Designing a minibinder against a vacuolar ATPase F subunit

The binder covers a largely nonpolar surface on the F subunit of the vacuolar H+-transporting two-sector ATPase from Methanomicrobiales. This surface is built from a short helix, the strands beside it and neighboring loops. The binder has 92 residues in three helices. All structures and binding outcomes here come from computation, with none measured by experiment.

Target sequence: MKVVLLGPQRMVMGFLLGGIHEGYVCEDTEESKKRLEECLVEPDIGIILISQSVADLIPDRVYAARTSPRMIPVVSVIPDEMRRPDTCGV

Starting binder: SSFVKEAIKMILDNLKNNKPKKKEIIKEFFGDDDIDEETVEEIVELIIELKEEIFEEYMEMADEEEDPIEFIIKLLKENAGVADKVVEEYNN

This is the structural model for those sequences.
């Protein structure tokens, strides 16, 4: 069973040092959609963590994944905070 | 739950067993190849050692937590904070 993160580069790097199995840097809507769909069909992935910034790009896909009747993978949204997150409040 | 404890164990195993990948990530944090290999090795060992202590605390508390995913997220945030502390120590 693998734990993966979709997020900004700094967060992905820090979580990889923290022991997660895979991390995908996602910077735009299309990349974020593609990576999430790939993770959802991967049989080895049990937990998908998504940074708030990535989730904001694809909120409908995250909602669908989180409300899926399947219990695995577990999809959870987490704040962008490995260091000082660069939030400017859009 | 047993799912949460399994996830924590898999994270710990990956942390302990994948030193070459961690060295590569640490070199990327510093943004160059000028950091010597001995220093990179020290940083990797310190991160592993500090995170083992954190894992033991979290494994003892795992039965008390009602929200298993929040528990895993809290652990991962603490692990990321350890990496940040190590980087700051090197810069001093």
């Amino acid at each position: 069973m693998k734990v993966v993160l979709l997020g900004p580069q700094r967060m992905v790097m820090g979580f990889l040092l923290g022991g997660i199995h895979e991390g995908y840097v996602c910077e735009d809507t299309e990349e974020s959609k593609k990576r999430l769909e790939e993770c959802l069909v991967e049989p080895d992935i049990g937990i998908i963590l998504i940074s708030q910034s990535v989730a904001d790009l694809i909120p409908d896909r995250v909602y669908a994944a989180r409300t899926s009747p399947r219990m695995i993978p577990v999809v959870s949204v987490i704040p962008d905070e490995m260091r000082r997150p660069d939030t400017c409040g859009v | 739950s047993s799912f949460v404890k399994e996830a924590i164990k898999m994270i710990l195993d990956n942390l302990k067993n994948n030193k070459p990948k961690k060295k590569e990530i640490i070199k990327e944090f510093f943004g160059d190849d000028d950091i010597d290999e001995e220093t990179v090795e020290e940083i990797v060992e310190l991160i592993i050692e500090l995170k083992e202590e954190i894992f033991e605390e979290y494994m003892e508390m795992a039965d008390e937590e009602e929200d298993p995913i929040e528990f895993i997220i809290k652990l991962l945030k603490e692990n990321a904070g350890v990496a940040d502390k190590v980087v700051e120590e090197y810069n001093n």

Each step makes replacements in the best design so far and is compared with it.

1. Do E37D and K77Y together raise, lower or preserve binding? Prediction: They raise it, and both are kept. In the binder's third helix, Lys77 forms a salt bridge with target Glu81. Tyr77 gives this up but lies against target Phe15, Ile78 and the loop beyond, and hydrogen-bonds to the Pro79 backbone. A broad ring plausibly fills this site better than a flexible chain. Binder position 37 stays off the interface, so tyrosine is the likelier cause.

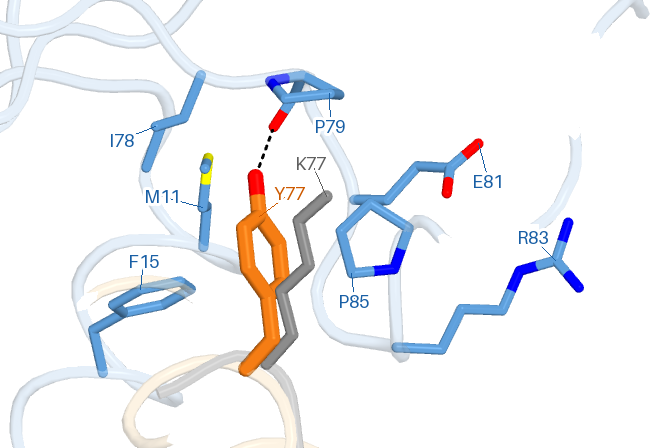
K77Y near target Phe15, Ile78, Pro79 and Glu81, with the old side chain gray, the new one orange and target residues blue. In every panel, a dashed line is a polar contact in that particular model; some don't hold up in repeat predictions, and the text doesn't count them.

2. Up, down or flat: where does binding go with F3L, E6L, F55A and D84N? Prediction: Down, so none is kept. In the binder's first helix, Leu3 loses the contacts Phe3 makes with target Met1 and Ile47. In its third, uncharged Asn84 still touches target Met82 but loses Asp84's salt bridge to Arg10. Either loss could matter. Positions 6 and 55 do not engage the target.

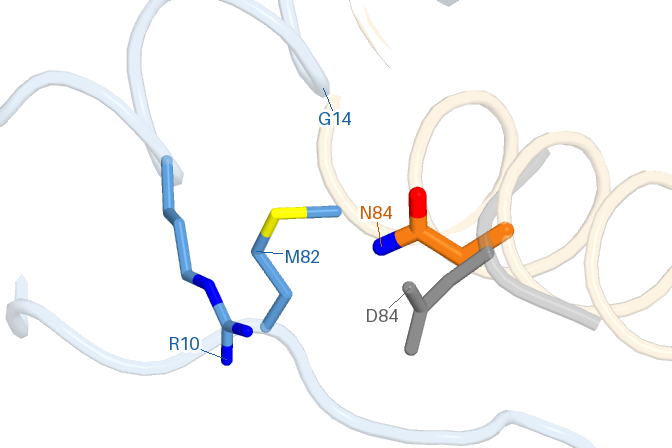
D84N beside target Arg10, Gly14 and Met82.

3. Would F3I and I69V make the binder better? Prediction: Probably not; it looks worse, and both are dropped. Binder Ile3 retains target Met1 and binder Val69 retains target Val74, but neither reaches Ile47 as the larger originals do. Leaving this nonpolar strand residue less covered may explain the decline.

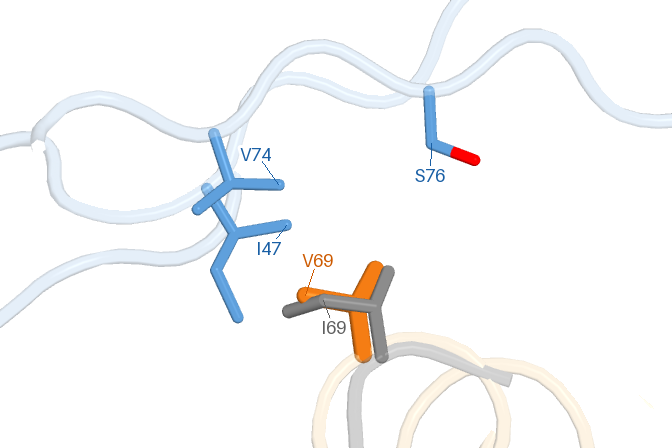
I69V beside target Ile47, Val74 and Ser76.

4. Do K21T and A80Y raise, lower or preserve binding? Prediction: They lower it sharply and are discarded. Beforehand, binder Lys21 touches target Leu16, and binder Ala80 sits against target Gly14, Phe15 and Met82. Afterward, the complex cannot be modelled reliably. Glycine lets helices approach closely, so a tyrosine there probably has no room, although K21T may contribute.

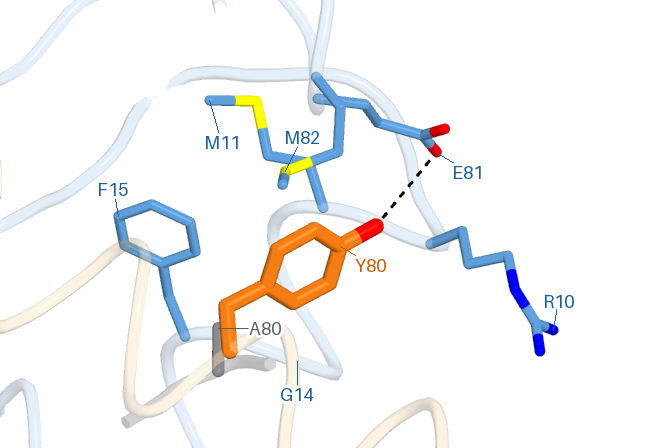
A80Y with target Gly14, Phe15 and Met82.

5. Is binding up, down or flat with K21R and D84L? Prediction: Up, and both carry forward. Binder Leu84 trades the salt bridge for nonpolar contact with target Arg10 and Gly14, while retaining Met82. Leucine may suit the exposed helix surface and the hydrocarbon stem of arginine. Binder Arg21 only grazes target Leu16, which points toward Leu84 without isolating it.

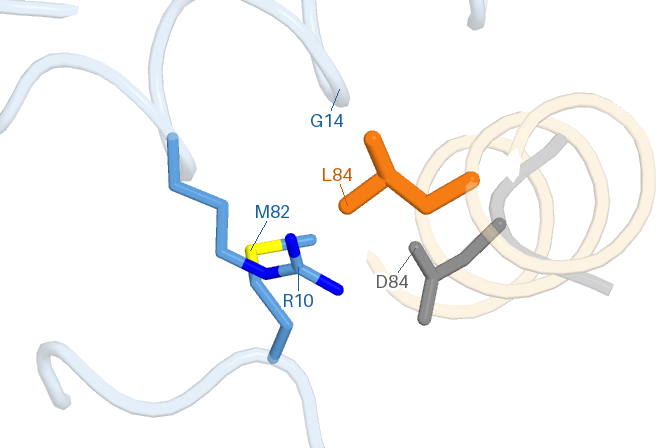
D84L with target Arg10, Gly14 and Met82.

6. Would L15Q and K74D improve the binder? Prediction: Probably not; it looks about the same, and neither is adopted. Binder position 15 merely brushes target Leu17, Gly18 and Gly19 as either leucine or glutamine, and position 74 has no lasting contact.

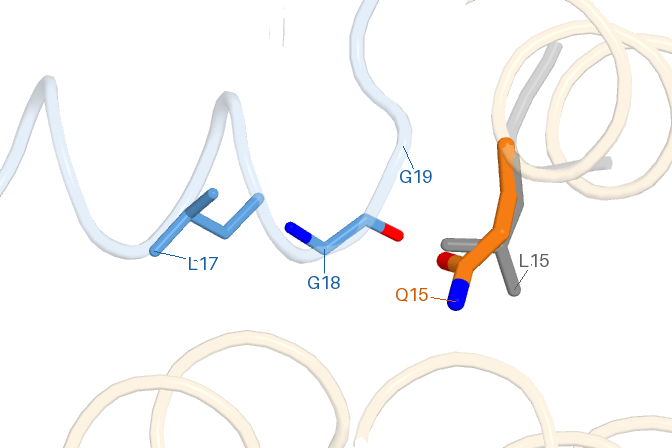
L15Q near target Leu17, Gly18 and Gly19.

7. Do M10D, L15Q and E24K raise, lower or preserve binding? Prediction: They roughly preserve it and are set aside. Binder Asp10 exchanges methionine's nonpolar contact with target Met1 for hydrogen bonds involving the Met1 backbone and His21. Binder Gln15 bonds to the target's Leu17 backbone, while position 24 stays clear. The new bonds may only repay the cost of displacing water.

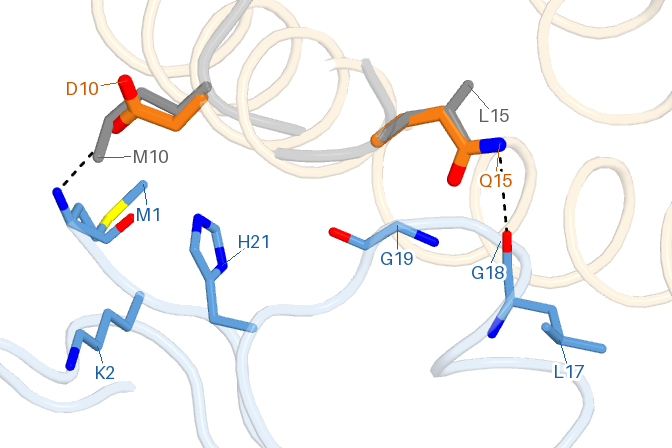
L15Q and M10D with target Met1, Leu17, Gly19 and His21.

8. Up, down or flat: how do L15Q, F30M and L46E affect binding? Prediction: Essentially flat, so the best design so far stands. Binder Gln15, like leucine, skims target Leu17 through Gly19. Positions 30 and 46 lie off the interface before and after.

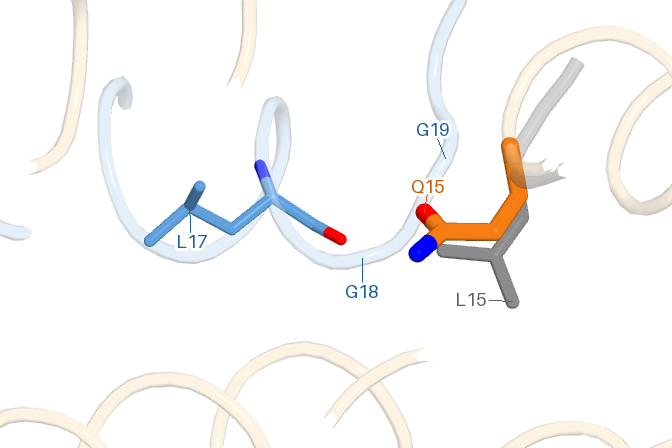
L15Q beside target Leu17, Gly18 and Gly19.

9. Would V4A, M10D, D36S and K74D make the binder better? Prediction: Probably, yes, and all are kept. Only binder Asp10 engages the target, again replacing nonpolar contact with hydrogen bonds to Met1 and His21. Yet M10D and K74D each appear in earlier steps without benefit, so the contacts do not explain this gain.

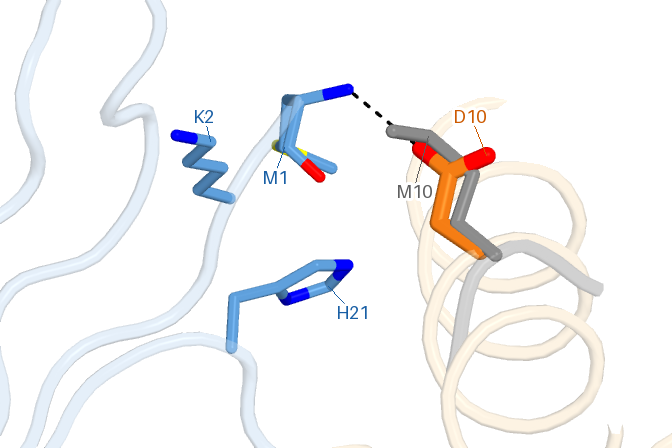
M10D near target Met1, Lys2 and His21.

10. Do A7V, L15Q and F29M raise, lower or preserve binding? Prediction: They leave it much as it is and are not retained. Binder Val7 reaches target Ile47, whereas alanine only grazes Met1. Binder Gln15 swaps leucine's contact with target Gly19 for a hydrogen bond to its backbone. Binder Met29 touches target Met13, as phenylalanine does. Small gains and losses may cancel.

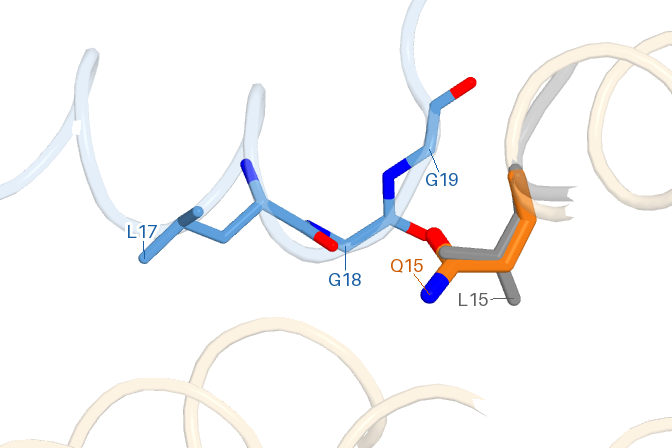
L15Q alongside target Leu17, Gly18 and Gly19.

11. Does binding go up, down or stay flat with L15Q and E38K? Prediction: Down, and both are dropped. The binder shifts: its position 15 leaves target Gly19 for faint contact with Gln9 and Met13, and its second helix gains contacts with target Leu17. Binder Phe3 loses target Met1, and binder Ile11 and Asn14 lose Gly19. Since L15Q is tolerated in earlier steps, E38K or the combination may be responsible, though position 38 has no stable target contact.

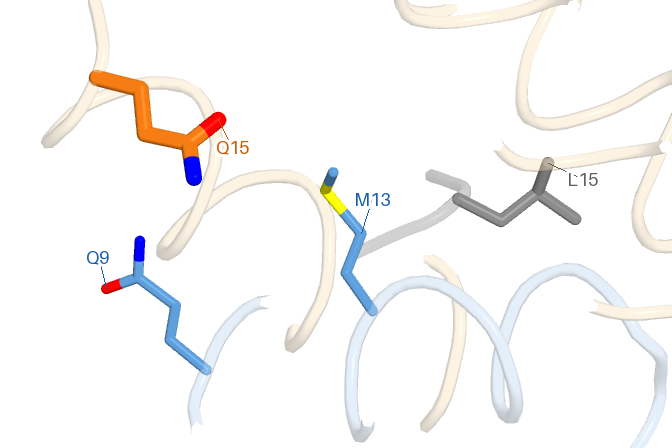
L15Q near target Gln9 and Met13, with the old binder overlaid on the new pose.

12. Would K51T, M59L and L84E improve the binder? Prediction: Probably not; it looks little changed, and none is kept. In the binder's second helix, Thr51 loses lysine's hydrogen bond to the target's Leu17 backbone and its contact with Gly18. Binder Glu84 gives up target Gly14 but forms a salt bridge with Arg10, perhaps compensating. Position 59 remains off the interface.

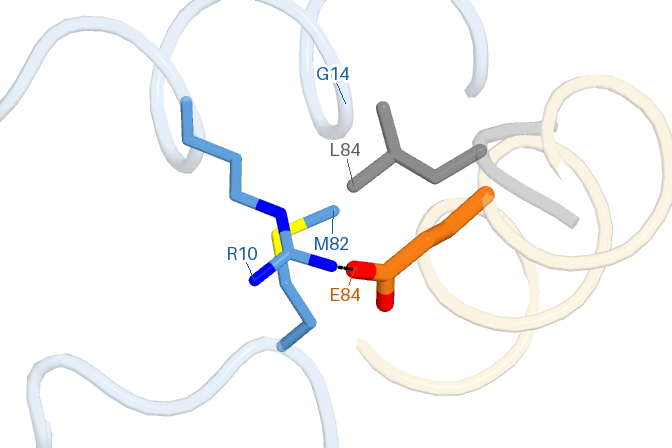
L84E with target Arg10, Gly14 and Met82.

13. Do A7V, L15Q and K22N raise, lower or preserve binding? Prediction: They raise it, and all carry forward. Binder Val7 again reaches target Ile47, Gln15 loses leucine's contact with Gly19, and Asn22 touches Leu17 as lysine does. Binder Arg21 now rests against target Leu16 and bonds to its backbone. Step 10 shares the first two replacements without a gain, so Asn22 may help by repositioning its neighbor, or keeping Phe29 may matter.

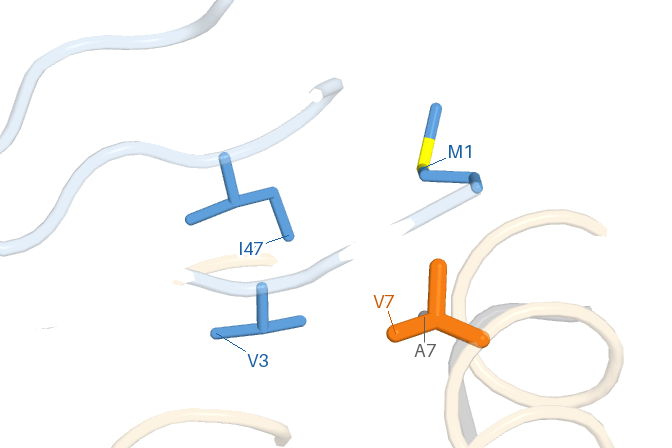
A7V near target Met1, Val3 and Ile47.

14. Up, down or flat: what do I69F and L76F do to binding? Prediction: Down, so neither is kept. Binder Phe69 retains target Ile47 and Val74, and binder Phe76 adds target Val3 to Phe15 and Ile20. However, the binder's first helix loses contacts, including Val7 with target Ile47. The bulkier rings may crowd an already filled surface.

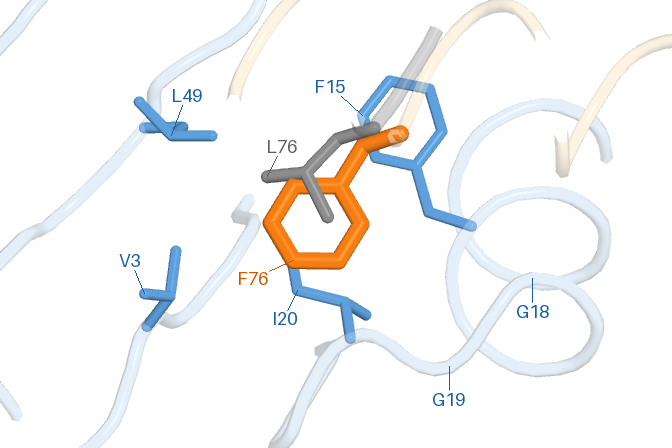
L76F among target Val3, Phe15, Ile20 and Leu49.

15. Would N22K, Y77K and E78D make the binder better? Prediction: Probably not; it looks far worse, and all are discarded. Binder Tyr77 contacts target Met11, Phe15, Ile78 and Met82 and bonds to the Pro79 backbone, whereas Lys77 only brushes the site. Binder Lys22 still touches target Leu17, but Arg21 loses its backbone bonds to Leu16 and Ile20. Binder position 78 has no steady contact. Both reversals, undoing parts of steps 1 and 13, may contribute.

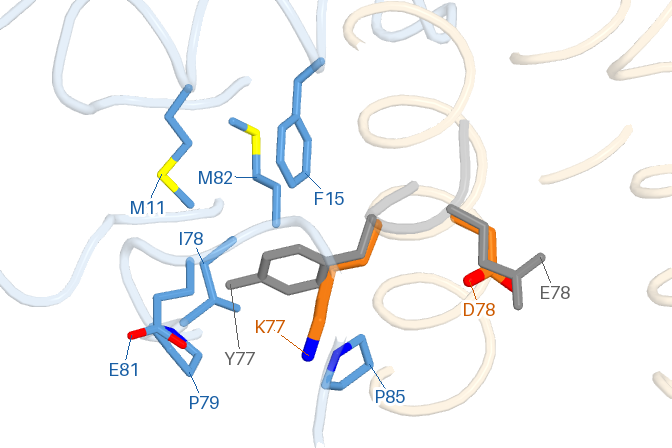
Y77K and E78D near target Met11, Phe15, Ile78 and Pro79.

16. Do L12R, E28I and E60A raise, lower or preserve binding? Prediction: They raise it and are kept. Binder Ile28 contacts target Met13, which glutamate does not steadily engage, while positions 12 and 60 stay off the interface. Covering this nonpolar side chain plausibly helps, even though binder Val7 loses target Ile47 and Asp10 loses its bond to Met1.

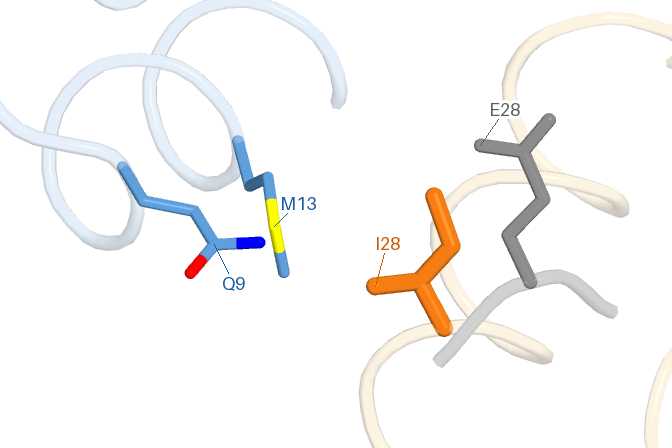
E28I beside target Gln9 and Met13.

The design from step 16 is the best overall, with a confidently modelled interface and far better predicted binding than the start.

Final binder: SSFAKEVIKDIRDNQKNNKPRNKEIIKIFFGDDDISDETVEEIVELIIELKEEIFEEYMAMADEEEDPIEFIIDLLYENAGVALKVVEEYNN

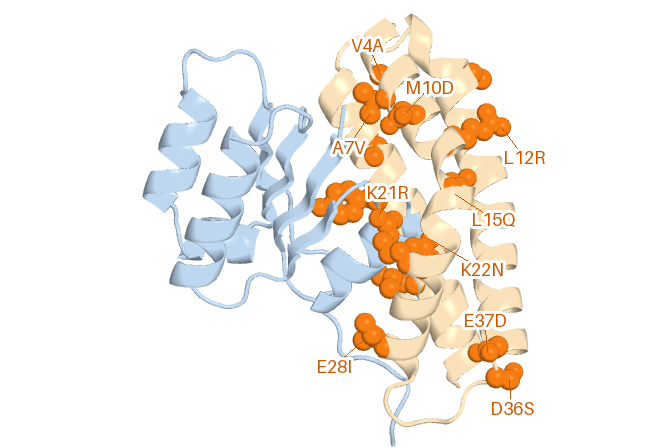
The whole final complex, with the target pale blue, the binder pale orange and side chains that differ from the start as orange spheres.

The predictions favor a fitted nonpolar interface, though grouped replacements leave individual credit uncertain. On the binder's third helix, they favor tyrosine at 77 against target Phe15 and Ile78, small alanine at 80 over Gly14, and leucine or glutamate at 84 facing Arg10. Aliphatic Ile69, Ile73 and Leu76 cover the target's strands and Phe15. On the first helix, Phe3 covers target Met1 and Ile47, while Ile25, Ile26, Ile28 and Phe29 together cover Met13, Leu16 and Leu17. Binder Arg21, with Asn22 beside it, supplies hydrogen bonds to the target backbone. The changes to avoid, by these predictions, are smaller side chains at binder positions 3 and 69, rings at 69, 76 and especially 80, and lysine in place of Tyr77.